# Designing a minibinder for a DUF5655 protein

The target is a DUF5655 domain-containing protein from Bacteroidota.

Target sequence: MRTYHPRLSEAKTWDYIEKRYIANWQDVHERLVELIRHIKSSDYKDRLYGSTSMDKLVISIYNPIDYDKEVLHITFDTWTRKWNFKYFAMPFQKPQFVRTYDEEQGIEKFDNFIKMLKWQKITSL

Starting minibinder: MTLRELFRKMHRYYLRIYERKKKQGKNVEKDKRIAELLLEAANKVTDEDNKEEYSELEVDMFVMAFEDMTEDEQIAYLEKLLQ

Here is the predicted structure of the unmutated complex.
Amino acid sequence: MRTYHPRLSEAKTWDYIEKRYIANWQDVHERLVELIRHIKSSDYKDRLYGSTSMDKLVISIYNPIDYDKEVLHITFDTWTRKWNFKYFAMPFQKPQFVRTYDEEQGIEKFDNFIKMLKWQKITSL
Amino acid sequence: MTLRELFRKMHRYYLRIYERKKKQGKNVEKDKRIAELLLEAANKVTDEDNKEEYSELEVDMFVMAFEDMTEDEQIAYLEKLLQ
């Protein structure tokens, strides 16, 4: 039974997210650290908002992050060494896009995914 | 994901944090306690309470709220849950 109402979640800074992964996971999740650094070093840092759920990276164009709206989930499976990207266009429904990528493709496919979603070109207002 | 699966997943996640911090020589008493309480919570989920399937977004909202707590708040929350 769902008793849960949609919630807002305050985004973390990209510095905070990076430091959290480094402190706890650097030798396991080096690929996620590389992705976060890519975001920090680009225009993404001003347009994308992030948080984490355990080792899952949660990315939104809204701040605070709004679970009634679209969201991108990124995980890296340290056993298979593959990326999993899930995009939820509709809250609490099946993801609209699910993609699995090889370890080396993470940054390239991230950029392609953000472009496909059209998340680069406008402020989320 | 069922509630039992969620608490077991959180247990494994916090156990990894405990083990890594211990290897680094850091203070881990609270990390150890949190991992233990999550396992106890998983073991106390009844079959009736474990019938509900939660979406990934529902799980994320719970986990994010839990991770926003201080370690002392996390311990208090879990201890209250287990009473």
């Amino acid at each position: 039974m769902r008793t849960y109402h949609p919630r807002l979640s305050e985004a973390k800074t990209w510095d905070y997210i990076e430091k959290r992964y480094i402190a706890n996971w650097q030798d396991v999740h080096e690929r996620l650290v590389e992705l976060i650094r890519h975001i920090k070093s680009s225009d993404y840092k001003d347009r994308l908002y992030g948080s984490t759920s355990m080792d899952k990276l949660v990315i939104s164009i809204y701040n605070p992050i709004d679970y009634d709206k679209e969201v991108l989930h990124i995980t890296f499976d340290t056993w298979t060494r593959k990326w999993n990207f899930k995009y939820f266009a509709m809250p609490f429904q099946k993801p609209q896009f699910v993609r699995t990528y090889d370890e080396e493709q993470g940054i390239e496919k991230f950029d392609n995914f953000i472009k496909m979603l059209k998340w680069q070109k406008i402020t989320s207002l | 994901m069922t509630l039992r699966e969620l608490f077991r997943k959180m247990h494994r996640y916090y156990l990894r944090i405990y083990e890594r911090k211990k290897k680094q020589g850091k203070n881990v008493e609270k990390d150890k306690r949190i991992a233990e309480l999550l396992l106890e919570a998983a073991n106390k989920v009844t079959d009736e309470d474990n019938k509900e399937e939660y979406s990934e977004l529902e799980v994320d909202m719970f986990v994010m709220a839990f991770e926003d707590m201080t370690e002392d708040e996390q311990i208090a929350y879990l201890e209250k849950l287990l009473q």

All structures and binding effects described here come from computer prediction, not from experiments at the bench.

## Around the target's S53 and M54

Is the M10->Q variant predicted to retain less affinity than the starting design?

Result: No, it retains about the same. The binder's M10, in helix 1, rests against the target's M54, and glutamine does too. The two side chains are similar in length, so this contact seems to tolerate a polar tip. With nothing gained, M10 stays.

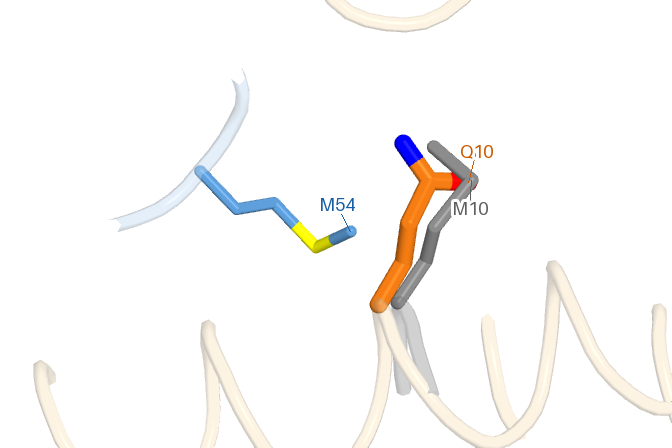
M10->Q beside the target's M54, with the old side chain in gray, the new one in orange and the target's residues in blue. Only one of the repeated predictions is pictured each time, with dashes for its possible hydrogen bonds; some don't hold up in repeat predictions, and the text doesn't count them.

Is predicted binding lost with D60->Q?

Result: Yes, it declines. From helix 3, the binder's D60 hydrogen bonds to the target's S53 and H73, forms a salt bridge with K56 and lies against Y67. The variant cannot be placed confidently on the target, so its contacts are unknown. Glutamine is longer and neutral, and the site probably prefers a compact negative charge. D60 is kept.

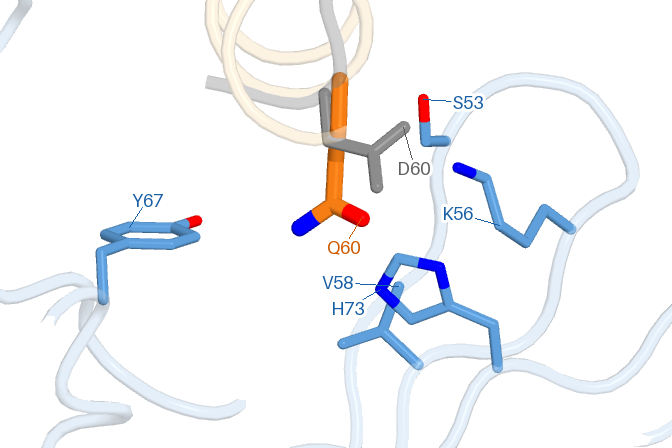
D60->Q with the target's S53, K56, V58, Y67 and H73.

Would D68->Q be a step backward for this binder?

Result: No, the prediction looks more like standing still. Farther along helix 3, the binder's D68 forms a salt bridge with the target's K12. Glutamine gives that up and hydrogen bonds to the target's S9, apparently an even trade. The starting design remains the best design so far.

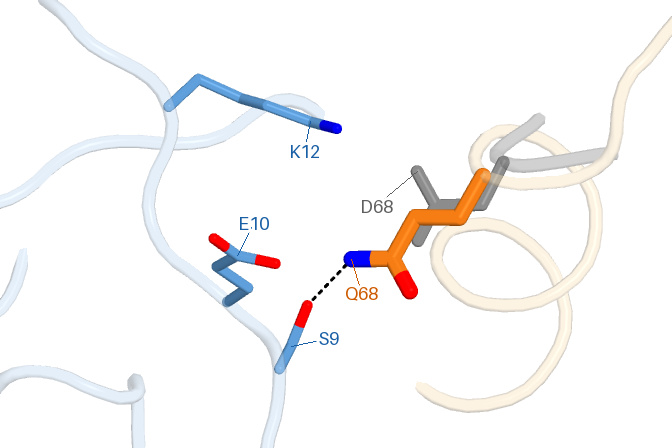
D68->Q near the target's S9, E10 and K12.

Is modelled binding impaired by M10->E + M61->H?

Result: Yes, it is impaired. Originally, the binder's M10 touches the target's M54, while M61 in helix 3 sits against the target's Y4, R7 and Y67. The double variant yields no reliable bound structure. A charge next to a methionine could be costly, as could a rigid polar ring in place of a flexible hydrophobic chain, but the two effects cannot be separated. Both methionines stay.

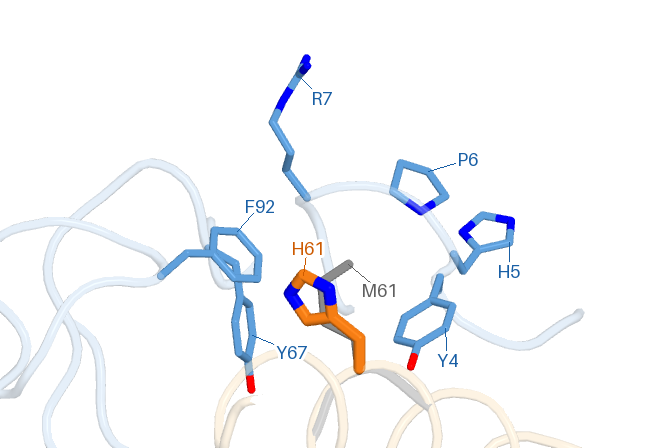
M61->H, one of the two mutations, with the target's Y4, H5, P6, R7, Y67 and F92.

Is the Y13->K variant expected to hold less affinity than the best design so far?

Result: Yes, far less. The binder's Y13, in helix 1, lays its ring against the target's W25 and M54 and hydrogen bonds to the target's R20. With lysine, the binder's position becomes uncertain. Lysine has neither ring nor hydroxyl, and it would bring a positive charge close to an arginine, so it is a plausible misfit on several grounds. Y13 remains.

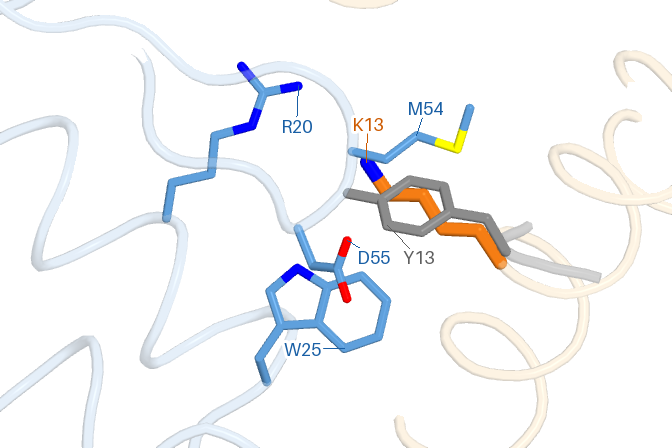
Y13->K with the target's R20, W25, M54 and D55.

## Helix 3 and the target's aromatic rings

Is computed binding lost with L57->I?

Result: No, it is gained. Near the start of helix 3, the binder's L57 nestles against the target's Y67, P91 and F92. Isoleucine meets the same residues, so the contacts alone do not explain the gain. It is just as hydrophobic but branches closer to the backbone, which may fit these rings more snugly. L57->I is carried forward.

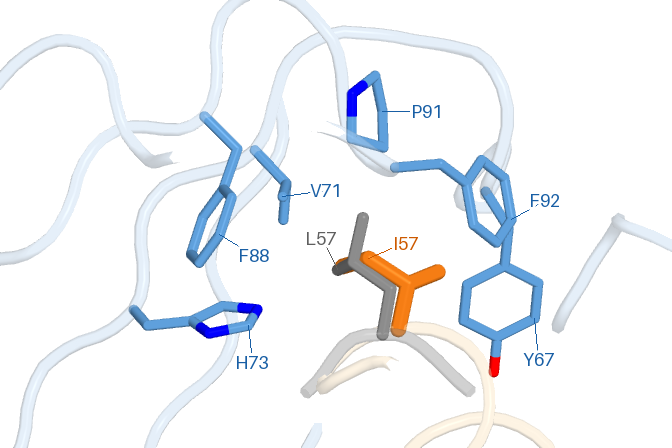
L57->I among the target's Y67, V71, H73, F88, P91 and F92.

Would E58->Y set the binder back?

Result: No, it is a predicted step forward. In the best design so far, the binder's E58 leans on the target's F92, a ring that offers its charge no partner. Tyrosine lies against the target's H5 instead. Elsewhere, the binder's M61 also reaches H5, L3 meets the target's M1, and I57 adds the target's F88. The aromatic side chain seems to help engage the target's N-terminal stretch, and E58->Y joins the design.

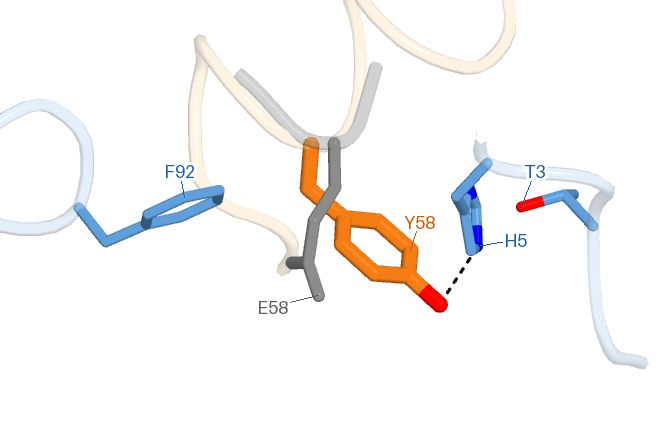
E58->Y with the target's T3, H5 and F92.

Does I57->P impair predicted binding?

Result: Yes, it does. Proline keeps the binder's contacts with the target's Y67, P91 and F92 but no longer reaches F88. The binder also loses the salt bridge from E56 to the target's K86 and the hydrogen bond from D60 to the target's H73, despite some new packing elsewhere. Proline's short ring and restricted backbone may shift this end of helix 3. I57 stays.

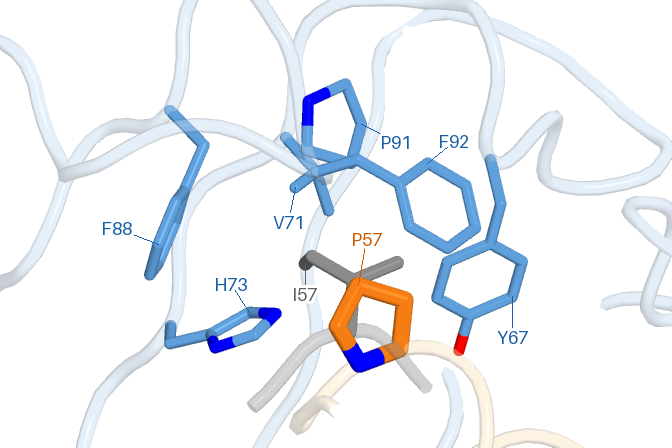
I57->P among the target's Y67, V71, H73, F88, P91 and F92.

## Helix 3 along the target's strands

Does the D60->P variant retain less modelled affinity than the best design so far?

Result: Yes, it retains less. Proline merely touches the target's S53, giving up aspartate's hydrogen bonds to S53 and H73 and its salt bridge with K56. The binder's I17 and R20 also come away from the target's W25, and new contacts from the binder's Y58 and M64 do not compensate. Proline may distort the helix, but like glutamine it also removes the carboxylate, the likeliest shared cause. D60 is retained.

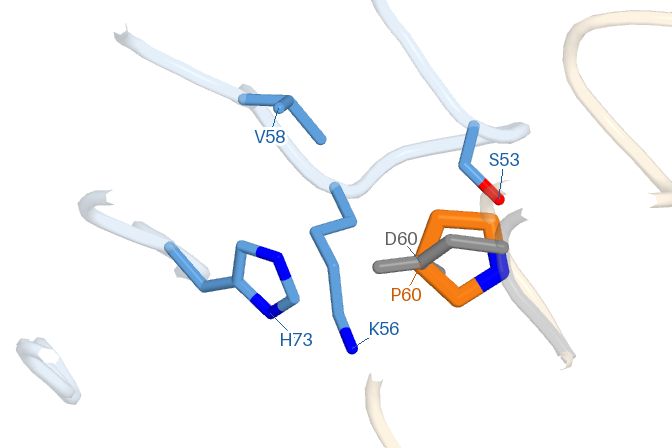
D60->P with the target's S53, K56, V58 and H73.

Is binding expected to be lost with L3->F + M64->L?

Result: Yes, it falls sharply. The binder's L3, in helix 1, touches the target's M1, whereas phenylalanine finds no lasting partner. In helix 3, M64 packs against the target's S53 and Y67, while leucine only grazes S9, S51 and Y67. Both positions lose packing, so this variant alone cannot assign the blame. Neither mutation is kept.

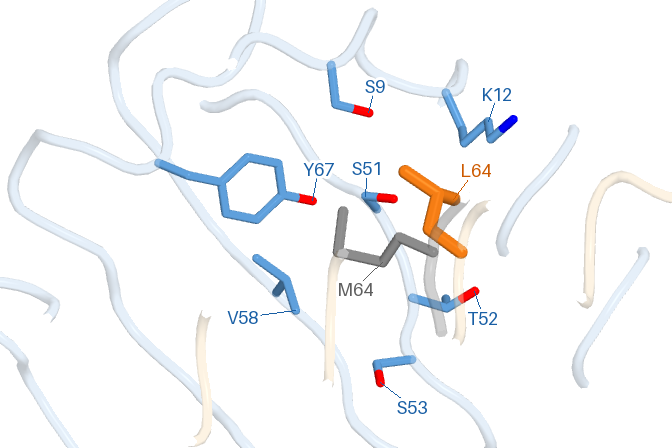
M64->L, one of the two mutations, with the target's S9, K12, S51, T52, S53, V58 and Y67.

Would E56->A be a step backward?

Result: Yes, predicted binding worsens greatly. The binder's E56, in helix 3, forms a salt bridge with the target's K86 and lies against F88. Alanine cannot make the bridge and hardly reaches the ring, and the neighboring I57 loses F88 too. Glutamate appears to do double duty, pairing its charge while its carbon chain supplies packing. It stays.

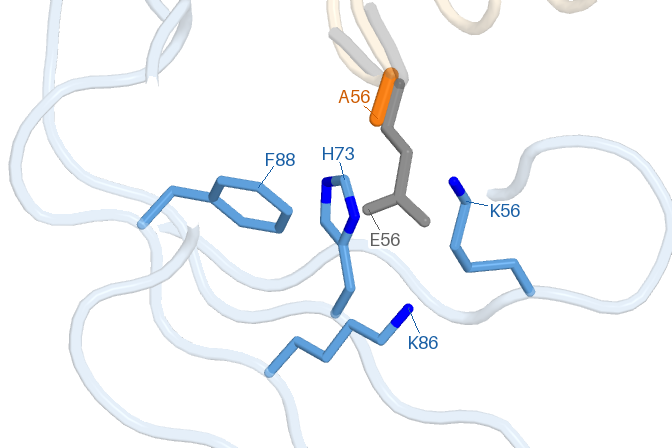
E56->A with the target's K56, H73, K86 and F88.

Is computed binding impaired by M64->L on its own?

Result: Yes, severely. At the binder's position 64, leucine keeps the contact with the target's Y67 but loses S53. Methionine's longer, unbranched chain can probably span a space that leucine cannot. This mutation is enough to produce a large drop without L3->F, whose own effect remains unknown. M64 is kept.

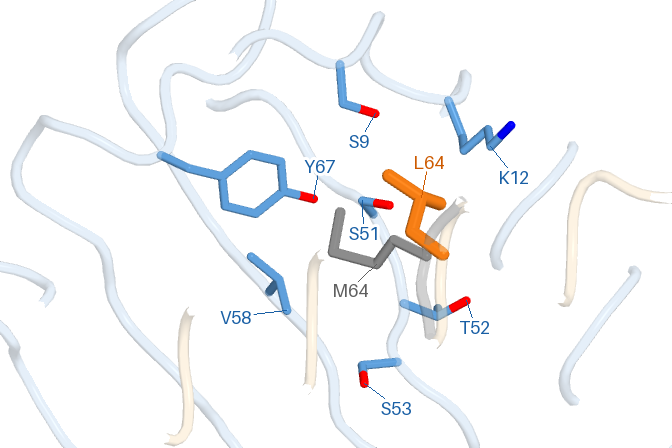
M64->L alone, with the target's S9, K12, S51, T52, S53, V58 and Y67.

## Helix 1 and the edges of the interface

Is the I17->L variant predicted to retain less affinity than the best design so far?

Result: No, it holds more. The binder's I17, in helix 1, touches the target's W25. Leucine keeps that contact and adds the target's N24. Branching farther from the backbone may give it better reach, and leucine generally suits helices well. This reverses the swap favored at position 57, a reminder that local shape matters. I17->L is carried forward.

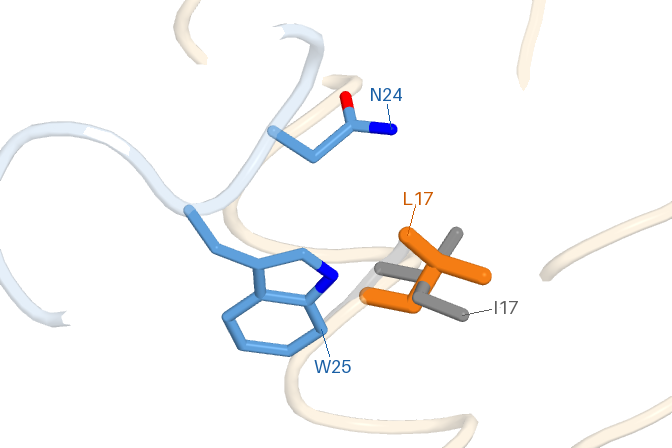
I17->L beside the target's N24 and W25.

Is modelled binding lost with S55->K?

Result: Yes, it declines. The binder's S55, in the loop before helix 3, just brushes the target's F92. Lysine makes fuller contact with that ring, while the binder's E56 gains a salt bridge with the target's K56 and D60 packs against the target's S53. These additions do not explain the decline, and they show that more contacts need not mean a better prediction. S55 stays.

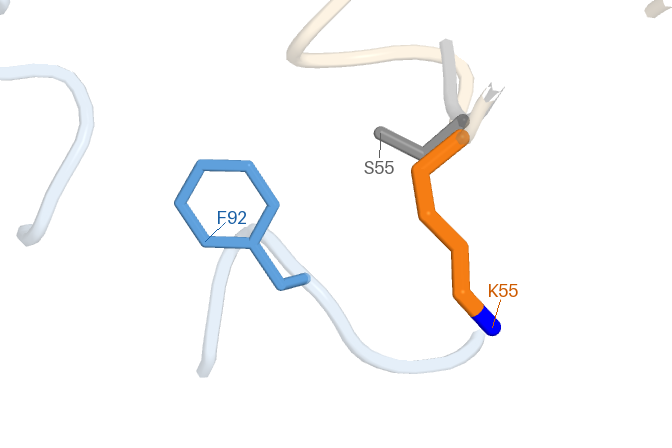
S55->K beside the target's F92.

Would Y14->F + L38->F take the binder backward?

Result: No, the prediction moves forward. The binder's position 14 is in helix 1 and position 38 is in helix 2, and neither steadily touches the target before or after. Yet the binder's F7 now meets the target's T3, Y58 gains a backbone hydrogen bond with the target's H5, and M64 reaches the target's V58. Altered packing within the binder may reposition its helices, though neither mutation can be credited alone. Both are kept.

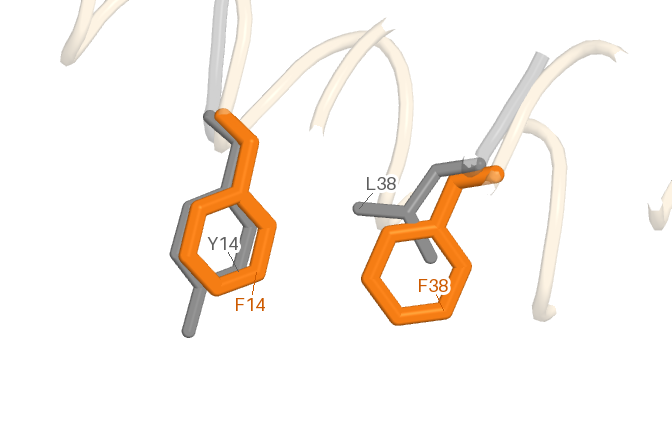
Y14->F + L38->F, with no target residue close enough to be drawn.

Is predicted binding impaired by Y13->F?

Result: Yes, badly. The binder's new phenylalanine still lies against the target's W25, M54 and D55, but it cannot hydrogen bond to the target's R20. Contacts shift farther away too: the binder's L6 and F62 meet the target's M1, while F7 loses M1 and T3, and K26 loses the backbone of the target's A23. Together with the lysine variant, this suggests that the site needs tyrosine's hydroxyl and that a ring alone is insufficient. Y13 stays.

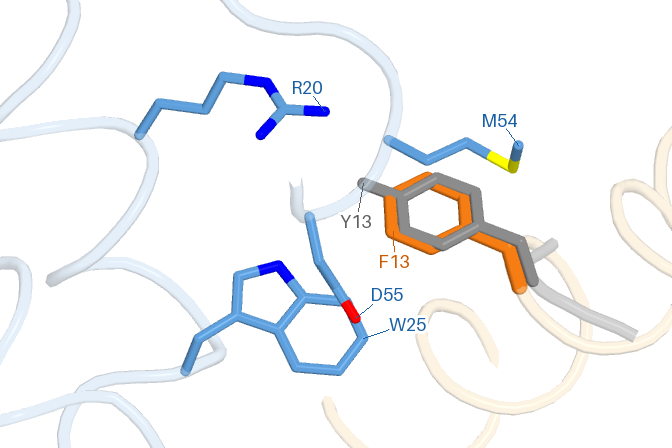
Y13->F with the target's R20, W25, M54 and D55.

Does the Q24->P variant have less computed affinity than the best design so far?

Result: Yes, much less. Near the end of helix 1, the binder's Q24 hydrogen bonds to the backbone of the target's A23, whereas proline makes no stable contact. The binder's K26 also loses its bond to A23, and K21 leaves the target's N24, although the binder's R20 now packs there. Proline lacks both a side-chain donor and a backbone NH, so it probably unsettles the helix end as well as removing a bond. Q24 remains.

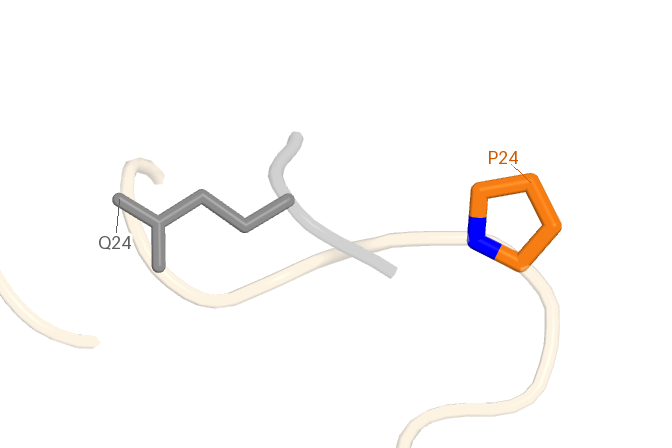
Q24->P, with the old binder laid onto the new pose and no target residue close enough to be drawn.

Is binding predicted to be lost with E56->V?

Result: Yes, it declines. Valine at the binder's position 56 still packs against the target's F88, but the salt bridge with K86 is gone. The binder's F7 and D49 also lose contacts with the target's N-terminus. The drop is smaller than it was for alanine in an earlier design, consistent with packing supplying part of glutamate's contribution and charge supplying more. E56 is kept.

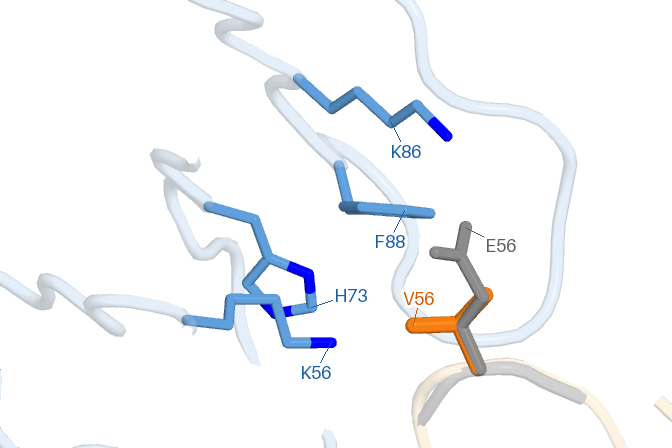
E56->V with the target's K56, H73, K86 and F88.

## The complete interface

The best design overall carries Y14->F + I17->L + L38->F + L57->I + E58->Y. It is predicted to bind far better than the starting design, with a confidently modelled interface.

Final minibinder: MTLRELFRKMHRYFLRLYERKKKQGKNVEKDKRIAELFLEAANKVTDEDNKEEYSEIYVDMFVMAFEDMTEDEQIAYLEKLLQ

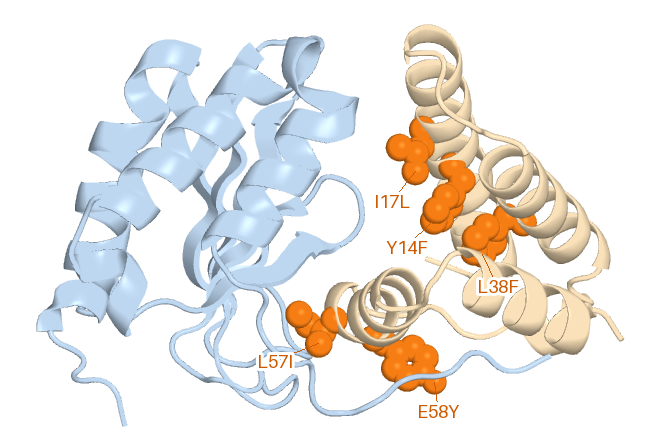
The whole final complex, with the target in pale blue, the binder in pale orange and the side chains that differ from the start as orange spheres.

## What this target wants from a binder

On the binder's helix 3, the predictions favor two acidic anchors: aspartate at 60 for the target's S53, K56 and H73, and glutamate at 56 for its K86 and F88. Around them, they favor isoleucine at 57 against the target's Y67, F88, P91 and F92, tyrosine at 58 against H5, and a long, flexible methionine at 64 over S53, V58 and Y67.

On helix 1, they favor tyrosine at 13, with its ring on the target's W25 and M54 and its hydroxyl available to the target's R20. Leucine suits position 17 beside the target's N24 and W25, and glutamine at 24 supplies a bond to the backbone of A23. Phenylalanines at the binder's 14 and 38 are favored as a pair, without steady target contact, while positions 10 and 68 each tolerate glutamine.

The predictions argue against proline at the binder's 24, 57 or 60, lysine at 55, leucine at 64, and glutamate at 10 combined with histidine at 61. They also discourage removing the charge at 56 or 60 or the hydroxyl at 13, even when the replacement looks chemically similar.